The target is a copper-binding protein from Pluralibacter: MTSAHAETSASAQPQPAAAVYRIHGVVKATAPGAVTLAHEAVPELQWPAMTMPFTLASGLTPPPLKVDQAVEADVSLVDGRYVITAIRPRG

The starting antibody Fv, numbered sequentially along each chain, is: VH: EVQLVESGAEVKKPGSSVKVSCKASGYIPHNSNTHWVRQAPGQGLEWMGGIINSPGEPYYAQKFQGRVTITADESTSTAYMELSSLRSEDTAVYYCARYVLLSKTYKVVWGQGTTVTVSS VL: QSALTQPASVSGSLGQSVTISCTGTSSNIGRYGPVSWYQQHPGKAPNLMIYETNRASGVSNRFSGSKSGNTASLTISGLQAEDEADYYCSSWDSSGGKVFGGGTKLTVL

Backbone model:
């Protein structure tokens, strides 16, 4: 019997589907497999505007990104981490 | 059920720092964040900032940038808020809150509040 | 000094309805995130009642929220003694910060 931890019974308990959050921001740094965004608030997540790093999803090939470029990113919660699953210039 | 327990009341002198802890117990969804809100005597609520569980990134209201440090220890399910260079107007009750996403609604769990008194 | 303006106090009789207002600007109420309402009894932490027009889990349908222009409203119908508390509105501003109203003390007569 699973308790109220992350192992609660599957379909009988409310468990959010893999939600996708659309994040608007500006690139502040890039690294292999990661991008740092100064992003606008994400009220659905109770996030303010902030600068934070994001992991790029395994296998994602983003377009070339430049520091200070405006972007739109799709972010999902994967294994307890917020991961960019798509990213594109905003314009 | 998630419960948040904060550390005990503190009396501090001007110029010092205070560190308040906020320990979560029970079911802790990975998608939750911890926010910090304070309330001075007879005053309203004031948002200070918070921390995103993963990747453990803090964020701060501009008013507190440079004086507040927010951290989290996932192994003990505890968040911390440290406010430095204390002055009398920092006298307040300090609350932690966790915003928990459910499929079509939010649940917010609050700590009991930590009274910090700054006096000489 | 609060970013959102609420009346300092409101009163109503048992069984009646009251409305508490929350006024901001186009830069700090409703545009950059939902309006929320919190109830706070003396000596207790705040409690989420309403976010946007939705009731938080376990909140009575006597509580409802609405917004027109830059003014949000919390309406409490069928007033009960336990509704006597302080009420705070909250929203998001153009800088991505969370803001609160100054609070309204509701007295049930």
């Amino acid at each position: 019997m699973t308790s109220a931890h992350a192992e609660t019974s599957a379909s009988a308990q409310p468990q959010p589907a893999a939600a996708v959050y659309r994040i608007h921001g500006v690139v502040k740094a890039t690294a292999p497999g990661a991008v740092t965004l100064a992003h606008e608030a994400v009220p659905e997540l109770q996030w303010p505007a902030m600068t934070m790093p994001f992991t790029l999803a395994s296998g994602l090939t983003p377009p070339p990104l430049k520091v200070d470029q405006a972007v739109e990113a799709d972010v999902s919660l994967v294994d307890g981490r917020y991961v960019i699953t798509a990213i594109r210039p905003r314009g | 059920e998630v419960q948040l327990v904060e550390s005990g009341a503190e009396v501090k002198k001007p110029g010092s720092s205070v560190k308040v802890s906020c320990k979560a117990s029970g079911y802790i969804p990975h998608n939750s964040n911890t926010h910090w809100v304070r309330q001075a005597p007879g005053q309203g609520l004031e948002w200070m900032g918070g921390i995103i569980n993963s990747p453990g990134e803090p964020y701060y209201a501009q008013k507190f940038q440079g004086r507040v440090t927010i951290t989290a220890d996932e192994s003990t399910s505890t968040a911390y808020m440290e406010l430095s260079s204390l002055r009398s107007e920092d006298t307040a009750v300090y609350y932690c809150a966790r915003y928990v996403l459910l499929s079509k609604t939010y649940k917010v769990v609050w700590g009991q509040g930590t009274t910090v008194t700054v006096s000489s | 000094q609060s970013a959102l303006t609420q009346p300092a106090s409101v009163s109503g009789s048992l069984g009646q309805s009251v409305t508490i207002s929350c006024t901001g600007t186009s830069s700090n109420i409703g545009r950059y995130g939902p309006v929320s309402w919190y109830q706070q009894h003396p000596g207790k932490a705040p409690n989420l009642m309403i976010y946007e027009t939705n009731r938080a889990s376990g909140v009575s349908n006597r509580f409802s929220g609405s917004k027109s222009g830059n003014t949000a409203s919390l309406t409490i119908s069928g007033l009960q003694a336990e509704d006597e508390a302080d009420y705070y509105c909250s929203s998001w501003d153009s800088s991505g910060g969370k803001v609160f109203g100054g609070g309204t003390k509701l007295t049930v007569l």

All structures and outcomes here come from computed predictions of the interface, not from measurement.

The first step changes VH H to Y at position 35 in CDR-H1 and VH Y to Q at position 99 in CDR-H3. Should these mutations be adopted, the target is predicted to be held far more weakly. Both original residues rest against target Q46, and VH H35 also hydrogen-bonds to its backbone. The variant cannot be placed reliably, so a spoiled fit around Q46 is only an inference. The starting design remains the reference, the best so far and the basis for the next step.

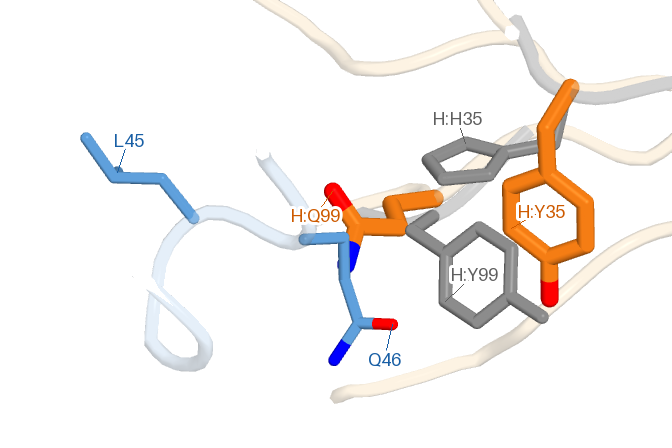
VH Y to Q at 99 and H to Y at 35 beside target L45 and Q46, with old side chains gray, new ones orange and target residues blue. Here and below, any dashes link polar atoms that lie close in one sampled model; a bond that most other predictions lack is treated as absent in the text.

Step 2 changes VH N to G at position 33 in CDR-H1 and VH S to G at position 54 in CDR-H2. When these enter the reference, predicted binding declines sharply. VH N33 and S54 hydrogen-bond to the backbones of target L45 and G80, respectively. Glycine has no side chain to do this and may loosen both loops, though there is no dependable model to check.

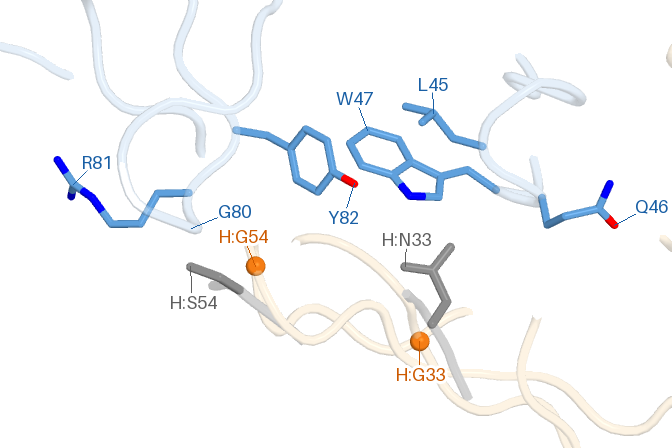
VH N to G at 33 and S to G at 54, with target L45, Q46, G80 and Y82.

Step 3 changes VH N to Y at position 31 in CDR-H1 and VL W to F at position 92 in CDR-L3. With these, the binder is expected to bind less avidly. VH N31 touches target L77, while VL W92 spreads across target A41, P43, Q46, W47 and P48. A smaller ring probably covers less of that surface, but the variant's placement is uncertain and either mutation could be responsible.

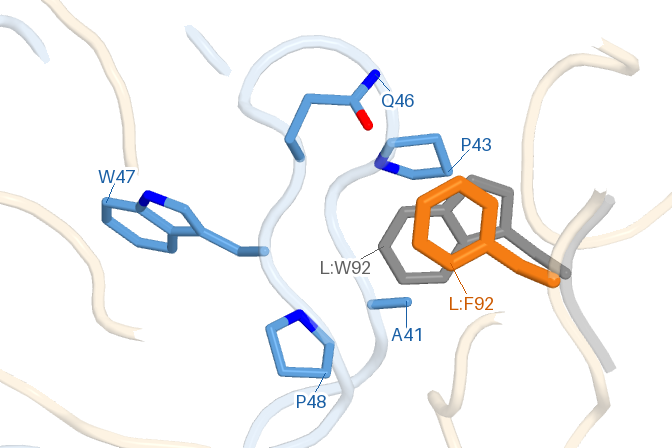
VL W to F at 92, with target A41, P43, Q46, W47 and P48.

Step 4 changes VH S to R at position 54 and VH Y to A at position 106 in CDR-H3. Should both be adopted, a much weaker hold is predicted. Arginine may be too long for the spot where serine meets the backbone of target G80, and alanine removes a ring that grazes target P43, E44 and Q46. No trustworthy structure emerges to separate these explanations.

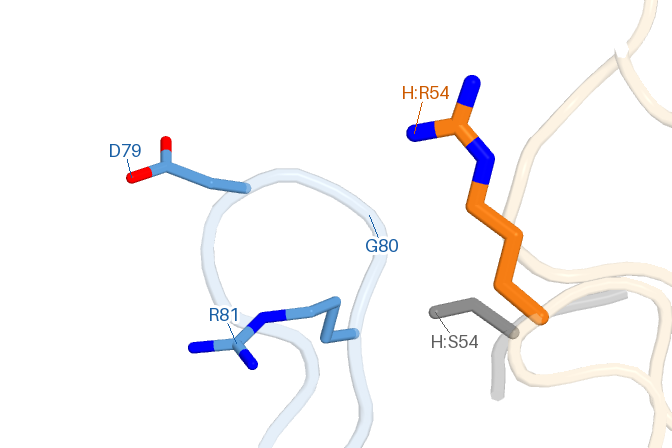
VH S to R at 54, with target D79, G80 and R81.

Step 5 changes VH E to I at position 57 in CDR-H2 and VL P to Y at position 34 in CDR-L1. When these are introduced, predicted binding improves greatly. The glutamate only skims target M50, M52 and P53, whereas isoleucine settles against both methionines, plausibly a better match for their nonpolar side chains. VL Y34 keeps proline's contact with target P43. The binder also shifts, giving VL R31 a salt bridge to target E40 and bringing VL Y32 against target A41. The pair shares the credit, and this variant becomes the reference.

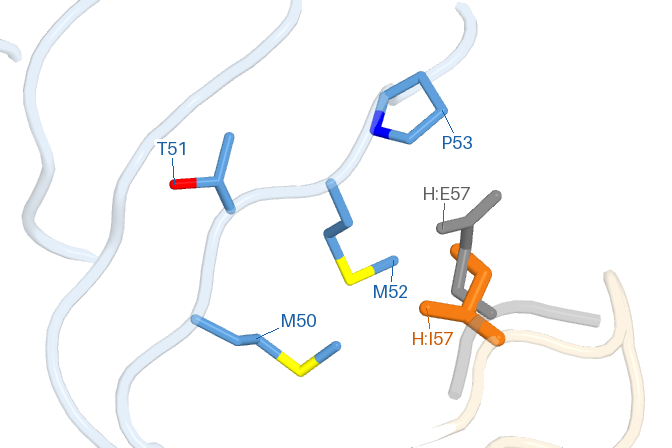
VH E to I at 57, with target M50, T51, M52 and P53.

Step 6 changes VH Y to R at position 99 and VL R to G at position 31 in CDR-L1. With these, the binder is expected to bind far less avidly. A flexible, charged side chain replaces the ring against target Q46, and glycine cannot keep the salt bridge to target E40. Either loss could matter, but the new arrangement is unresolved.

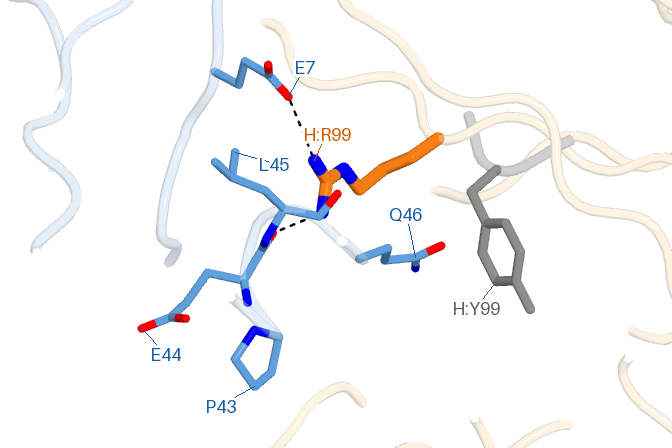
VH Y to R at 99, with target E7, P43, E44, L45 and Q46.

Step 7 changes VH H to I at position 30 in CDR-H1 and VH P to L at position 55 in CDR-H2. Should these be adopted, the target is predicted to be held more tightly. Isoleucine keeps histidine's contact with target G80, and leucine reaches target Y82, where the reference's proline has no consistent partner. As the binder repositions, VH L101 meets target L45, while VH Y106 gives up its packing and hydrogen bond with target E44. Added nonpolar contact may outweigh that loss. Both mutations join the reference.

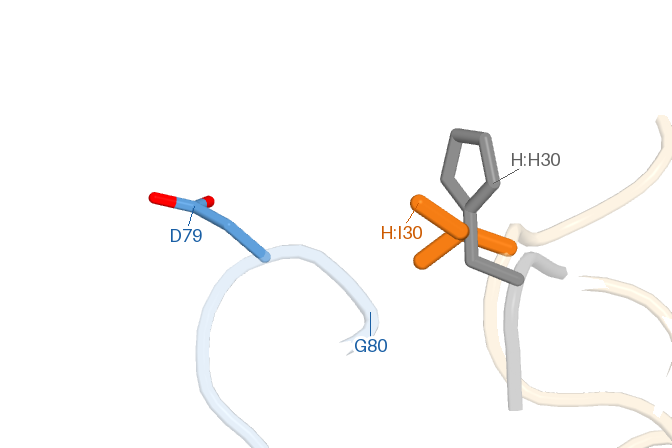
VH H to I at 30, with target D79 and G80.

Step 8 changes VH N to Q at position 33 and VH Y to E at position 99. When these enter the reference, computed binding falls steeply. The longer glutamine may misalign the hydrogen bond to the backbone of target L45, and glutamate puts a charge where a ring lies against target Q46. Without a reliable placement, both remain inferences.

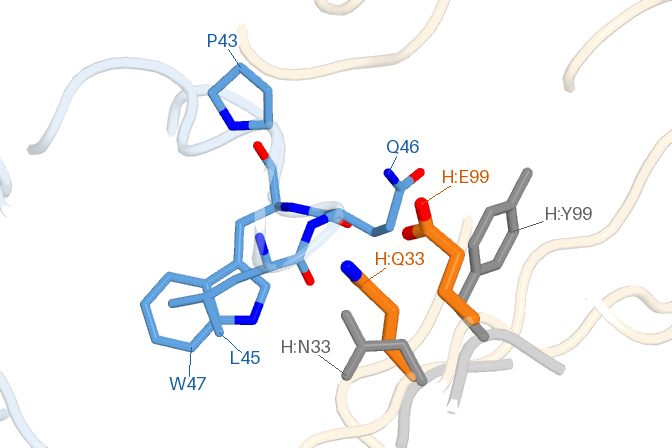
VH N to Q at 33 and Y to E at 99, with target P43, L45, Q46 and W47.

Step 9 changes VH S to L at position 54 and VL Y to S at position 32 in CDR-L1. With these, less avid binding is expected. Leucine makes fuller contact with target G80 than serine does, but VL position 32 loses target A41 and P43. The binder moves: VH I52 gains target M50, while VH N31 leaves target L77 and VH L101 leaves target L45. The gains apparently fail to cover the losses.

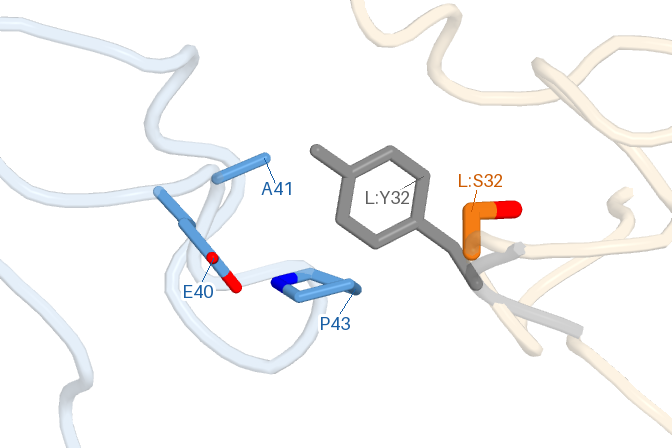
VL Y to S at 32, with target E40, A41 and P43.

Step 10 changes VH Y to N at position 27 and VH N to V at position 31, both in CDR-H1. Should they be adopted, a weaker hold is predicted. Valine still touches target L77, but VH position 27 loses target S11, and a shift separates VL Y34 from target E44. That lost packing may account for the decline.

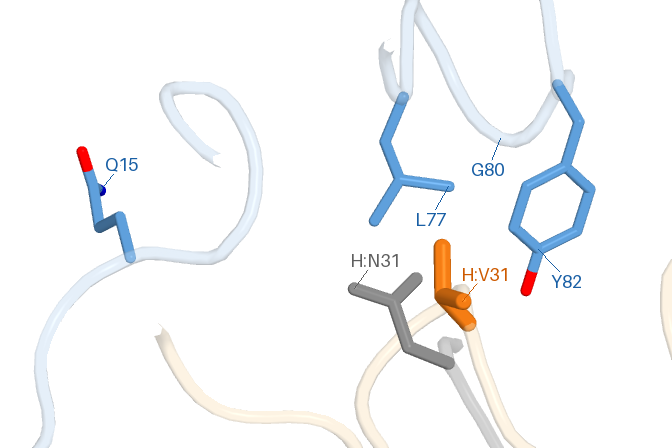
VH N to V at 31, with target Q15, L77, G80 and Y82.

Step 11 changes VH I to R at position 30 and VH N to R at position 31. When both are introduced, predicted binding declines sharply. The binder shifts, and VH position 30 loses target G80 while position 31 stays against target L77. These contacts hardly explain so large a drop, though adjacent positive charges may be costly beside a nonpolar patch.

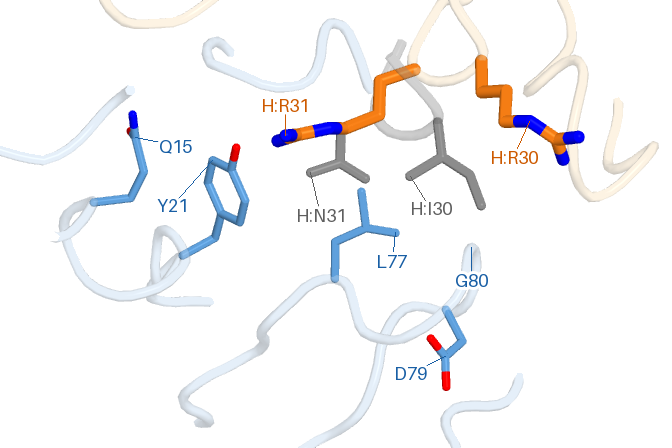
VH N to R at 31 and I to R at 30, with target L77, D79 and G80.

Step 12 changes VL Y to S at position 32 and VL K to V at position 98 in CDR-L3. With these, the binder is expected to bind much less avidly. Serine again loses target A41 and P43, and valine cannot make lysine's hydrogen bond to target Q46. In the altered orientation, VH I52 and I57 gain target M50, but VH H35, W47 and L101 lose their packing against target Q46, P48 and L45, respectively. This suggests a disturbance reaching the centre of the interface.

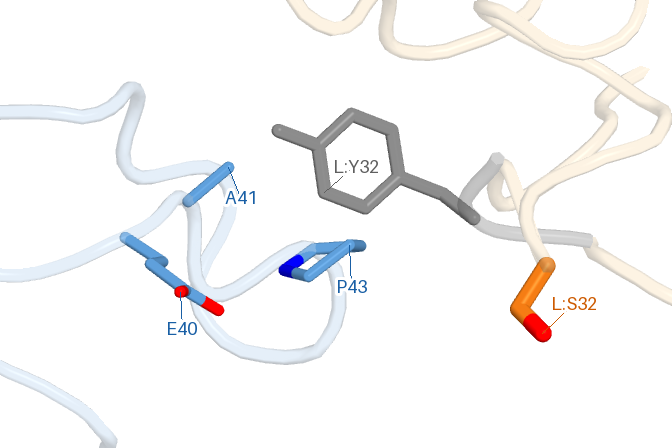
VL Y to S at 32, beside target E40, A41 and P43.

Step 13 changes VH K to E at position 107 in CDR-H3 and VL G to E at position 96 in CDR-L3. Should these be adopted, a tighter hold is predicted. Lysine's salt bridge to target E7 disappears and neither glutamate touches the target consistently, so direct contacts do not explain the result. The benefit may be indirect: VH I30 gains target D79, VH I52 gains target Y82, and VH N31 hydrogen-bonds to the backbone of target G80. Both mutations pass into the reference.

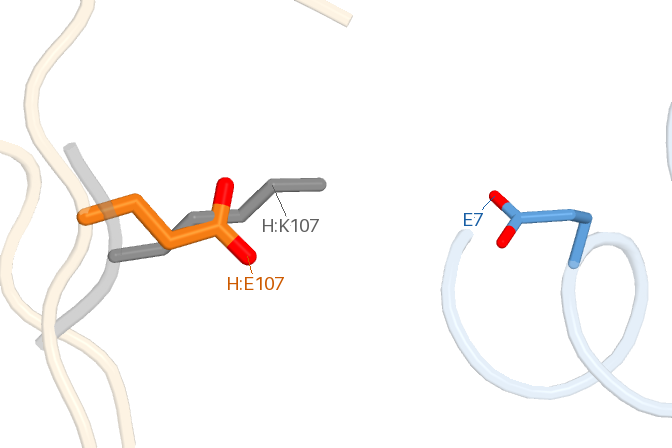
VH K to E at 107, with target E7.

Step 14 changes VH Y to F at position 99 and VH S to G at position 103, both in CDR-H3. When these are introduced, predicted binding holds about steady. Phenylalanine still lies against target Q46, suggesting that the ring matters more than the hydroxyl. VH G103 adds a backbone hydrogen bond with target Y21, perhaps offset as VH I30 loses target D79, VH L101 loses target L77, and VH N31 loses its bond to target G80. The reference is unchanged.

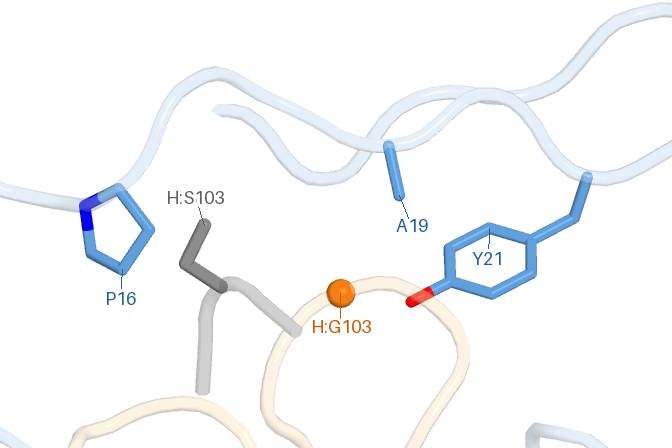
VH S to G at 103, with target P16, A19 and Y21.

Step 15 changes VH Y to E at position 99 and VH L to Y at position 101 in CDR-H3. With these, far less avid binding is expected. The ring against target Q46 is removed, and tyrosine may be too bulky for leucine's place against target L45 and L77. The modelled complex is too uncertain to apportion the effect.

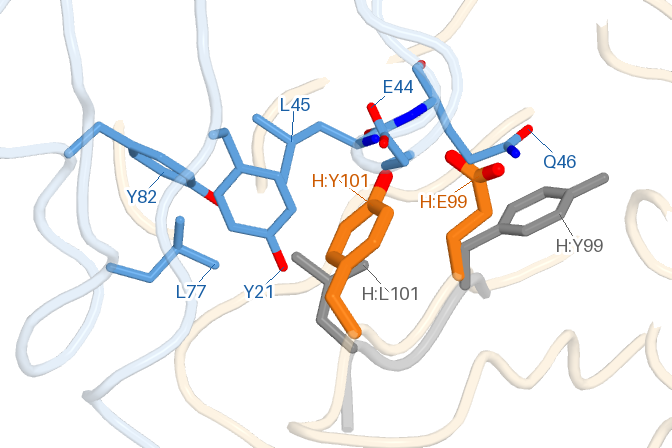
VH L to Y at 101 and Y to E at 99, with target L45, Q46, L77 and Y82.

Step 16 changes VH I to L at position 30 and VL W to R at position 92. Should both be adopted, the target is predicted to be held far more weakly. Arginine touches and hydrogen-bonds to target Q46 but abandons the rest of tryptophan's footprint. Leucine only brushes target L77 and G80, where isoleucine rests against D79 and G80. The binder shifts, and although VH I52 gains target M50, VH H35 loses target Q46 and VH N31 its bond to target G80. A new polar contact seems a poor substitute for broad packing.

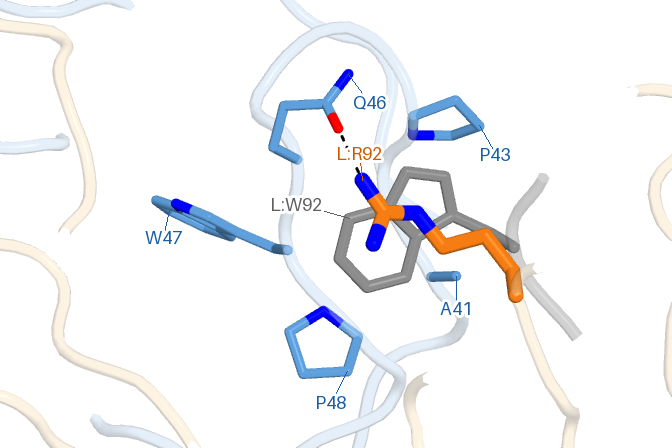
VL W to R at 92, with target A41, P43, Q46, W47 and P48.

The best design overall carries the mutations of steps 5, 7 and 13. Its interface is modelled with confidence, and it is predicted to bind far better than the start. Its sequence is: VH: EVQLVESGAEVKKPGSSVKVSCKASGYIPINSNTHWVRQAPGQGLEWMGGIINSLGIPYYAQKFQGRVTITADESTSTAYMELSSLRSEDTAVYYCARYVLLSKTYEVVWGQGTTVTVSS VL: QSALTQPASVSGSLGQSVTISCTGTSSNIGRYGYVSWYQQHPGKAPNLMIYETNRASGVSNRFSGSKSGNTASLTISGLQAEDEADYYCSSWDSSEGKVFGGGTKLTVL

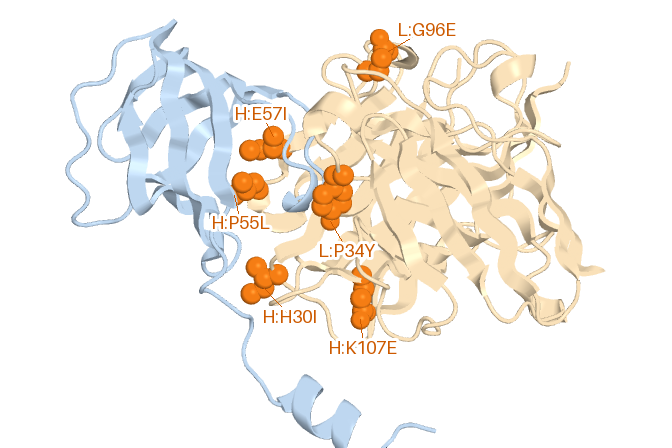
The whole final complex, with the target pale blue, the binder pale orange and side chains that differ from the start as orange spheres.

The predictions favor a binder that surrounds target Q46 and its neighbours, although paired mutations leave each position's role an inference. This centre calls for a broad tryptophan at VL 92, an aromatic ring (Y or F) at VH 99, and hydrogen bonds from VH N33, H35, Y59 and Y106 and VL K98. Framework VH W47 supports target P48.

On one flank, the models favor aliphatic side chains: VH I52 and I57 against target M52, VH L55 against target Y82, VH L101 against target L45 and L77, and VH I30 against target D79 and G80. Small polar VH N31 and S54 suit the backbone of that same glycine. On the other flank, they favor VL R31 opposite target E40, with tyrosines at VL 32 and 34 covering target A41, P43 and E44.

The predictions argue against Q, E or R at VH 99, a smaller or charged residue at VL 92, serine at VL 32, bulky residues at VH 31 or 54, and replacing the hydrogen-bonding side chains around target L45 and Q46.